Target, Orphan protein: MKKLSKVQLKQQTLVLNVADALEEQARAEIPGMLQCWFDVEYHLFPGSLLLCFQFENDQALKAAEPQLLKWQKRLSAAMVKKGVILKDMRKHLTFTLKGPED

Starting nanobody, numbered sequentially along the chain: EVQVVESGGGLVQPGGSLRLSCAASGFTFGFVRIRFAWYRQAPGNQHERVAIITSGGGTVYRDSVKGRFTISRDNAKNTGYLQMNSLKSEDTAVYYCATVILLPGLVNPWSKYWGQGTQVTVSS

Folding the sequences together gives this model.
Amino acid sequence: MKKLSKVQLKQQTLVLNVADALEEQARAEIPGMLQCWFDVEYHLFPGSLLLCFQFENDQALKAAEPQLLKWQKRLSAAMVKKGVILKDMRKHLTFTLKGPED
Amino acid sequence: EVQVVESGGGLVQPGGSLRLSCAASGFTFGFVRIRFAWYRQAPGNQHERVAIITSGGGTVYRDSVKGRFTISRDNAKNTGYLQMNSLKSEDTAVYYCATVILLPGLVNPWSKYWGQGTQVTVSS
Repeated sequence: MKKLSKVQLKQQTLVLNVADALEEQARAEIPGMLQCWFDVEYHLFPGSLLLCFQFENDQALKAAEPQLLKWQKRLSAAMVKKGVILKDMRKHLTFTLKGPED
Repeated sequence: EVQVVESGGGLVQPGGSLRLSCAASGFTFGFVRIRFAWYRQAPGNQHERVAIITSGGGTVYRDSVKGRFTISRDNAKNTGYLQMNSLKSEDTAVYYCATVILLPGLVNPWSKYWGQGTQVTVSS
């Protein structure tokens, strides 16, 4: 398994904290929201960051789709508070049925 | 060395109950997030997802087990459980615990581990 550098570990920790906070908010607000996970190519951070909201089924995902931009804005705001700017906030959060194991 | 061990399978009559356990151990990091999933596989079939519990407590069930099976977790023991009630012959399968463990410090921190499986047989 490849290991992160010290700088990359700090970036991962930052993302984990943001993902946890958004997961907690989303599970409270969105019916059928299951969990938040993410993917990153760390040498391309933050542009490569993709947070994934996993939904329990397609009906829940489709019902939540009108809220996607709201959550993309929330991610962008949370990252700014951590000193990270996402140039195109719409690239960094998506709704999916897939988990991190898929 | 990370290990995942299932237990609790057996032979039971239709309408009976079993409780499966999935113990995860062997972590080298002080902070981990563990997600438990139960899959099952009957002979000649592909494995199918039965239930998931996330680190935050969210659950998803296969439709055919909703209301009969309950997934739960004990975070202090890093153990997931599957309570199986009102068992039917079609629930007969080898049940596998699949864990997804978040291990900070890795490029891909989402590590998947499978147990060896535990046989559940529902027969009169």

All structures and outcomes here were computed by structure prediction and interface scoring, and none was confirmed by experiment.

## Mutant 1: CDR3 positions 105, 107 and 110

The p.Gly105Leu + p.Val107Ile + p.Trp110Arg mutant ranked far lower than the starting design, which remained the baseline. Binder Gly105 and Val107 had formed backbone hydrogen bonds with target Leu4 and Lys2, while Trp110 lay against target Trp37, Phe38 and Pro100. The mutant could not be placed reliably on the target, and no single edit could be blamed.

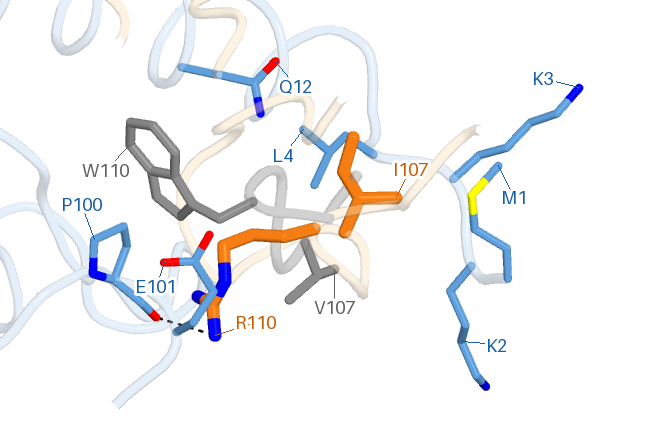
The p.Val107Ile + p.Trp110Arg edits, with old side chains in gray, new ones in orange, and target residues including Lys2, Leu4 and Pro100 in blue. These views use one predicted model apiece and draw its polar contacts as dashes; a bond that most other predictions lack is treated as absent in the text.

## Mutant 2: Two aromatic residues

With p.Arg33Tyr + p.Val100Trp, the modelled interaction became much weaker, and both edits were dropped. Binder Arg33 in CDR1 had made a salt bridge with target Asp20, and binder Val100 had rested against target Glu101. The lost charge or the added bulk may have been responsible, but the predicted arrangement was too uncertain to tell.

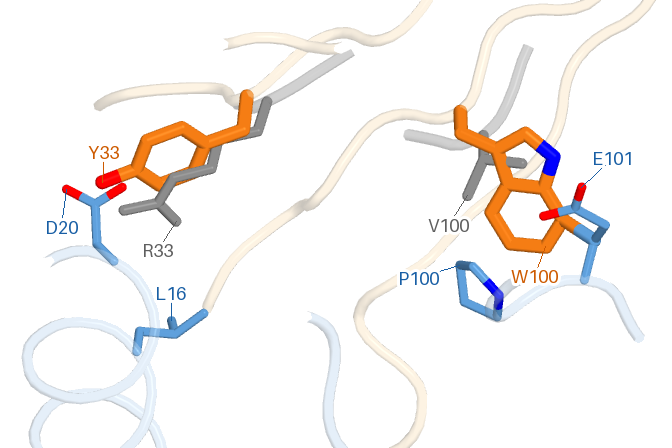
The p.Arg33Tyr + p.Val100Trp edits with target Leu16, Asp20, Pro100 and Glu101.

## Mutant 3: Positions 60 and 111

The p.Val60Ser + p.Ser111Lys mutant ranked higher and became the baseline. In CDR2, Ser60 kept valine's contacts with target Leu34 and Glu56 and added a hydrogen bond to Glu56, a natural partner for a hydroxyl. Binder Lys111 reached target Met1, where serine had made no lasting contact. A salt bridge also appeared between binder Arg35 and target Glu23, so the gain had several possible sources.

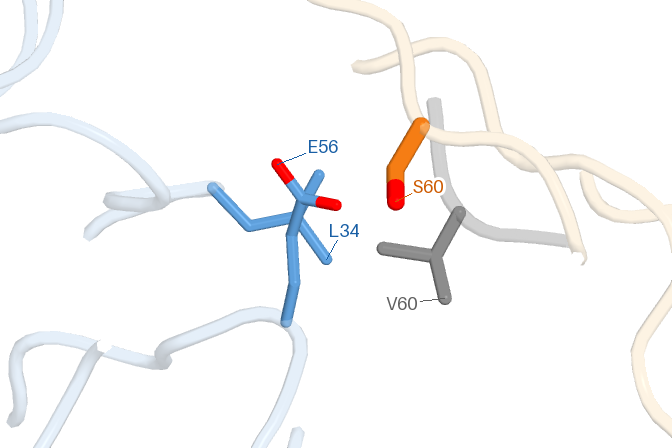
The p.Val60Ser edit beside target Leu34 and Glu56.

## Mutant 4: Neighbours in CDR3

The pair p.Leu103Arg + p.Pro104Leu was superior by the score and was carried forward. Binder Pro104 had touched target Leu16, whereas Leu104 lay against the helical target residues Leu9 and Gln12. Binder Arg103 only grazed target Met1, replacing a leucine with no steady contact. Leucine's fit against the helix seemed the likelier explanation, although the edits were not separated.

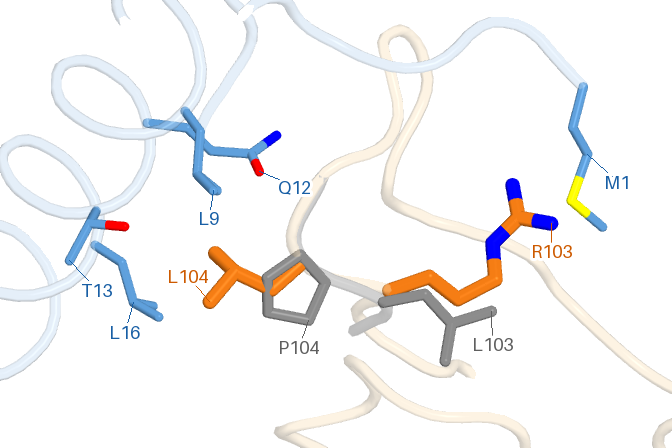
The p.Leu103Arg + p.Pro104Leu edits with target Met1, Leu9, Gln12 and Leu16.

## Mutant 5: One edit in each CDR

Combining p.Arg33Thr + p.Thr59Arg + p.Leu106Tyr weakened the modelled interaction, so the baseline stood. Binder Thr33, short and neutral, lost the salt bridge to target Asp20, and Arg59 gave up threonine's marginal contact with target Leu34. Binder Tyr106 reproduced leucine's contacts with target Met1, Lys3 and Gln12. The missing salt bridge was the most visible candidate for the decline.

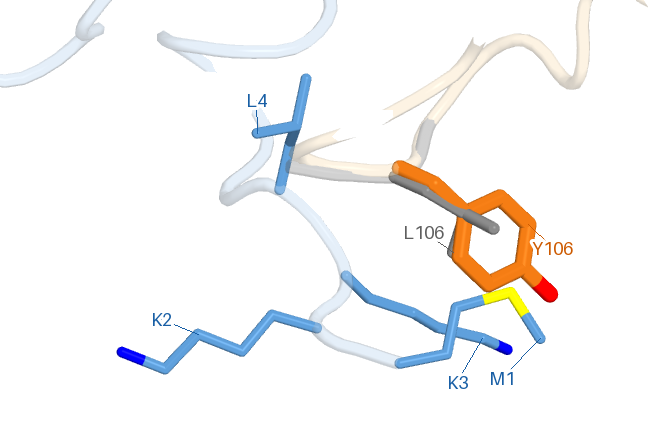
The p.Leu106Tyr edit beside target Met1 through Leu4.

## Mutant 6: Positions 33, 35 and 56

The p.Arg33Phe + p.Arg35Met + p.Gly56Gln mutant ranked higher, and all three edits entered the baseline. Binder Gln56 kept the backbone hydrogen bond to target Arg27, lay against target Glu23 and Glu24, and hydrogen-bonded to the backbone of Asp20 and Glu24. Binder Phe33 lost the salt bridge, while Met35 only brushed target Gln35, giving up arginine's hydrogen bonds to Gln35 and Cys36. The contacts pointed to Gln56, but this mutant could not establish the cause.

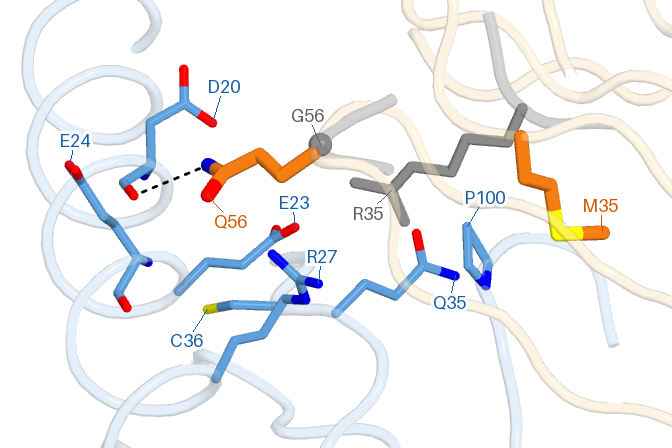
The p.Arg35Met + p.Gly56Gln edits with target Asp20, Glu23, Glu24, Arg27 and Gln35.

## Mutant 7: Position 33 alone

With p.Phe33Arg, the modelled interaction grew stronger, giving a new baseline. Phenylalanine had found no steady partner, whereas binder Arg33 restored the salt bridge with target Asp20 and leaned against target Leu16. Binder Gln56 lost its packing against target Glu24. This single edit isolated the benefit of arginine, probably because its long chain and charged tip suit an acid beside a hydrophobic residue.

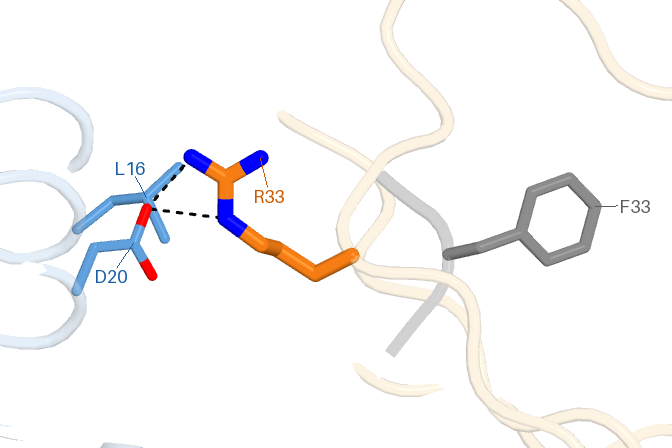
The p.Phe33Arg edit with target Leu16 and Asp20.

## Mutant 8: Positions 57 and 107

The p.Gly57Asp + p.Val107Trp mutant was inferior by the score and was set aside. Binder Asp57, like glycine, hardly reached target Arg27. Binder Trp107 kept valine's contacts with target Lys2 and Leu4 and extended to target Glu41, Tyr42 and His43. Other contacts rearranged, including the loss of binder Leu102 against target Phe38, so the larger footprint may have come at the expense of fit elsewhere.

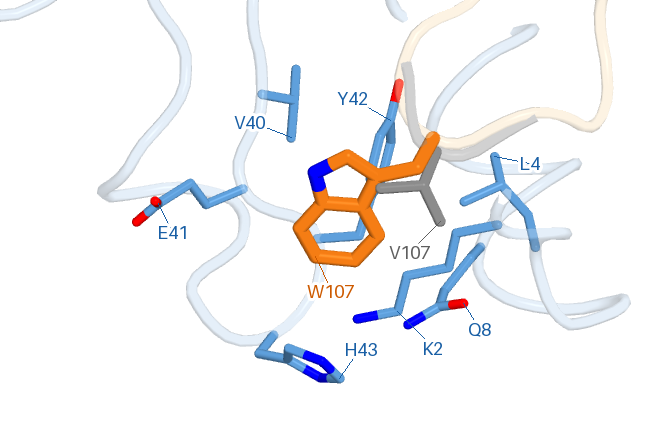
The p.Val107Trp edit among target Lys2, Leu4, Glu41, Tyr42 and His43.

## Mutant 9: Position 60 alone

The single edit p.Ser60Asn ranked far lower, and serine was retained. Binder Ser60 had been resting against target Leu34, and asparagine contacted both Leu34 and Glu56. Farther away, binder Lys112 lost its salt bridge with target Asp102, and binder Val100 left target Pro100. The site may prefer a smaller side chain, but the local contacts did not explain so large a drop.

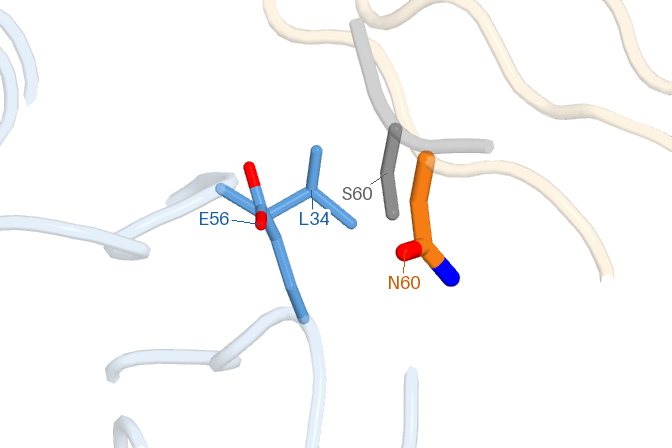
The p.Ser60Asn edit beside target Leu34 and Glu56.

## Mutant 10: Two glycines

After p.Gly57Asn + p.Gly105Arg, the modelled interaction was much weaker, and neither edit was kept. Binder Asn57 made no lasting contact. Binder Arg105 preserved the backbone pairing with target Leu4 and reached target Leu9, but both it and binder Leu106 lacked the earlier backbone hydrogen bonds to target Gln12. A long side chain at 105 plausibly disturbed the loop's close approach.

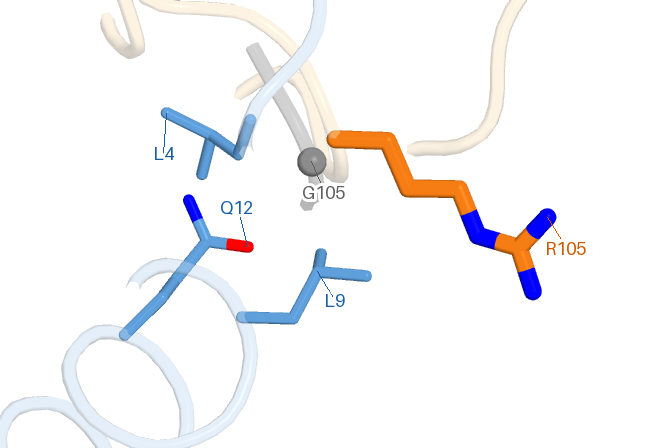
The p.Gly105Arg edit with target Leu4, Leu9 and Gln12.

## Mutant 11: Positions 60, 103 and 109

The combination p.Ser60Gly + p.Arg103Tyr + p.Pro109Ala was far inferior by the score, leaving the baseline in place. Without a side chain, binder Gly60 only skimmed target Leu34. Binder positions 103 and 109 were marginal contacts before and after, yet nearby Leu102 lost target Leu16 and Leu106 lost its hydrogen bond to target Gln12. A change in CDR3 shape, perhaps from removing proline, may have contributed.

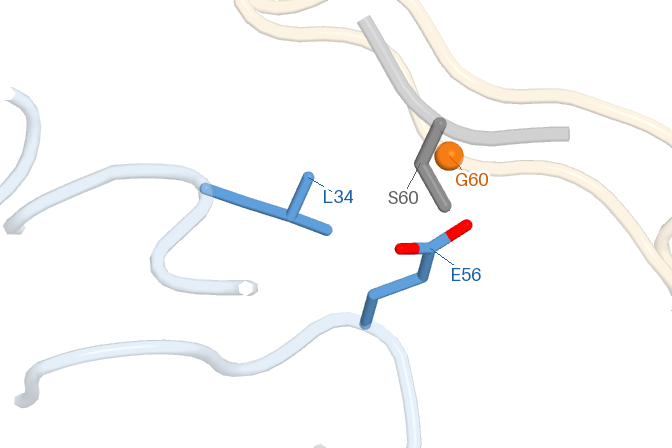
The p.Ser60Gly edit beside target Leu34 and Glu56.

## Mutant 12: Two hydroxyl side chains

The p.Val107Thr + p.Trp110Ser mutant ranked far lower and was discarded. Binder Ser110 still touched target Pro100 and Glu101, but lost tryptophan's packing against target Trp37 and Phe38 and its hydrogen bond to the Phe38 backbone. Binder Thr107 lost the backbone pairing with target Lys2 and the contact with target Leu4. The nanobody also shifted, suggesting that one or both original residues had helped anchor it.

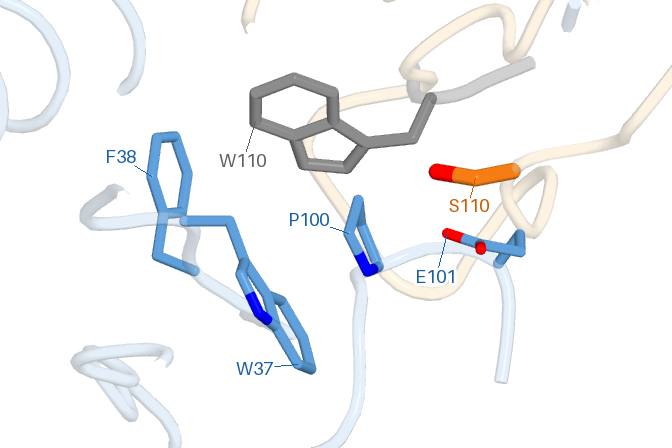
The p.Trp110Ser edit with target Trp37, Phe38, Pro100 and Glu101.

## Mutant 13: Two CDR3 leucines

Introducing p.Leu102Ile + p.Leu104Trp greatly weakened the modelled interaction, so both leucines stayed. Binder Ile102 held target Leu16 but lost target Phe38, while Trp104 contacted target Leu9 as well as Gln12. The salt bridge from binder Lys112 to target Asp102 also disappeared. Both replacements were hydrophobic, so branching or size probably mattered.

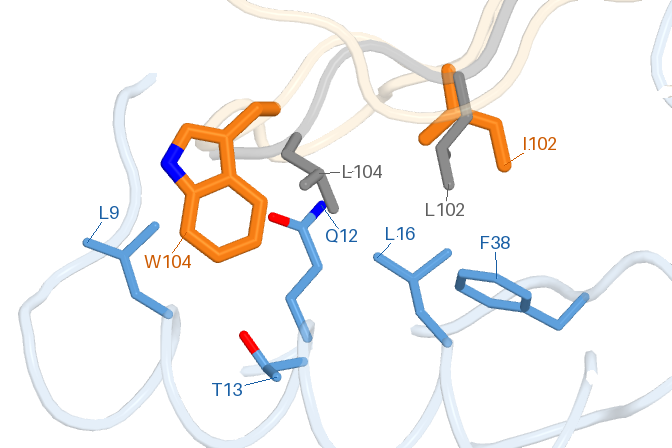
The p.Leu102Ile + p.Leu104Trp edits with target Leu9, Gln12, Leu16 and Phe38.

## Mutant 14: Positions 105 and 106

The p.Gly105Ala + p.Leu106Tyr mutant ranked lower and was not adopted. Binder Ala105 kept glycine's hydrogen bonds and added a contact with target Leu9, while Tyr106 matched leucine's contacts. The only loss was between binder Val100 and target Pro100, so the contacts offered little explanation.

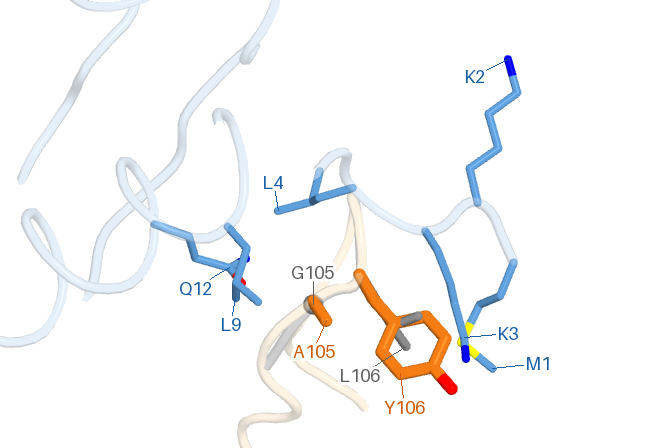
The p.Gly105Ala + p.Leu106Tyr edits with target Met1, Lys3, Leu4, Leu9 and Gln12.

## Mutant 15: Position 106 alone

On its own, p.Leu106Ser was inferior by the score, and leucine remained. Binder Ser106 kept target Met1 and the backbone hydrogen bond to target Gln12, but no longer reached target Lys3. Binder Lys112 again lost its salt bridge. Leucine probably covered the aliphatic part of the target lysine in a way that serine could not.

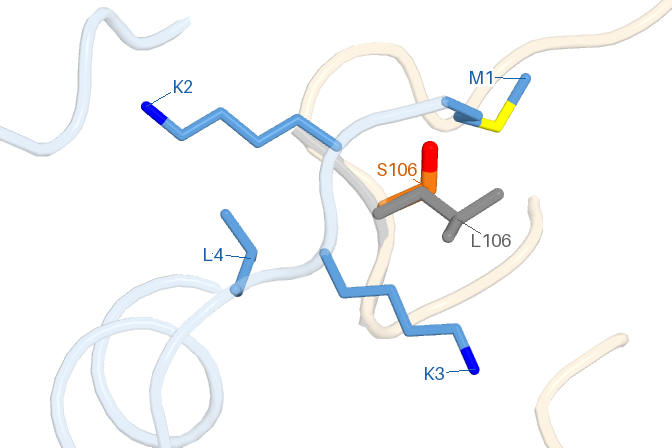
The p.Leu106Ser edit beside target Met1 through Leu4.

## Mutant 16: Positions 56 and 111

The p.Gln56Gly + p.Lys111Ser mutant ranked about level with the baseline, which was kept. Binder Gly56 retained the backbone hydrogen bond to target Arg27 but gave up target Asp20 and Glu23. Either residue at binder position 111 only grazed target Glu101. Unless the two reversions offset each other, Gln56 and Lys111 added little here, hinting that Ser60 and Met35 mattered more in the earlier gains.

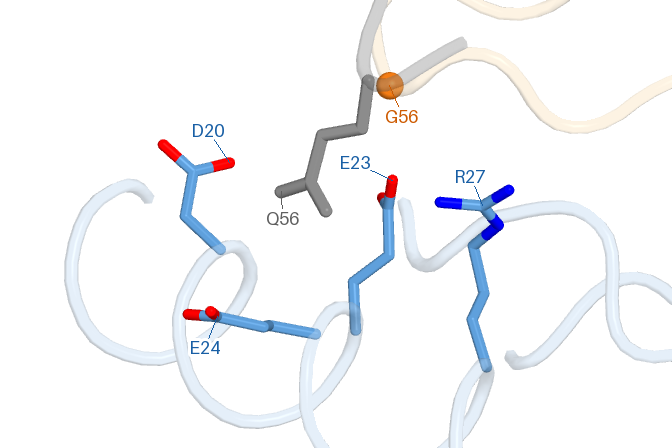
The p.Gln56Gly edit with target Asp20, Glu23, Glu24 and Arg27.

## The final design

Mutant 7 was the best overall and ranked far higher than the start. It carried p.Arg35Met + p.Gly56Gln + p.Val60Ser + p.Leu103Arg + p.Pro104Leu + p.Ser111Lys, and its interface was predicted with confidence.

Final sequence: EVQVVESGGGLVQPGGSLRLSCAASGFTFGFVRIMFAWYRQAPGNQHERVAIITSQGGTSYRDSVKGRFTISRDNAKNTGYLQMNSLKSEDTAVYYCATVILRLGLVNPWKKYWGQGTQVTVSS

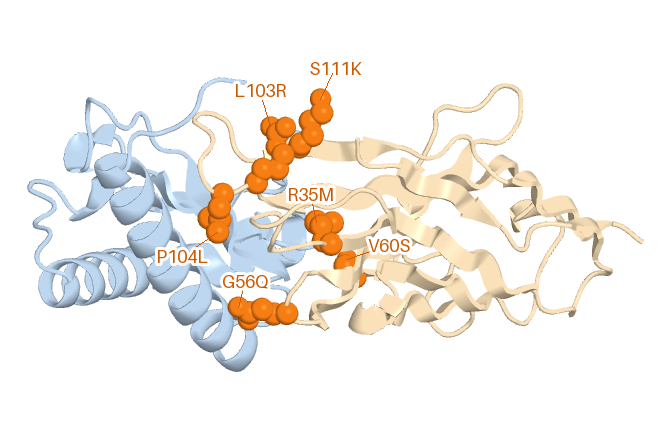
The whole final complex, with the target in pale blue, the binder in pale orange, and side chains that differ from the start as orange spheres.

## What the predictions favored

The predictions favored an interface carried mainly by CDR3. Binder Gly105 and Val107 paired with the backbone of the target's N-terminus, with Leu106 covering target Met1 and Lys3. Leucines at binder positions 102 and 104 suited the helical surface around target Gln12 and Leu16. Binder Trp110 supplied a large aromatic group for target Trp37 and Phe38, while binder Val100 and Lys112 met the target's C-terminal Pro100 and acidic residues.

Outside CDR3, the clearest preferences were arginine at binder position 33, opposite target Asp20, and a small serine at 60, beside target Leu34. Binder position 56 appeared tolerant, since glycine and glutamine both bonded to target Arg27 through the backbone.

Single edits argued against phenylalanine at binder position 33, asparagine at 60 and serine at 106. Combined edits argued, less specifically, against adding a side chain at 105, replacing Val107 or Trp110, or pairing isoleucine at 102 with tryptophan at 104. Extra contacts from bulkier residues did not reliably strengthen the modelled interaction, and the higher-ranked designs kept the backbone hydrogen bonds of CDR3 intact.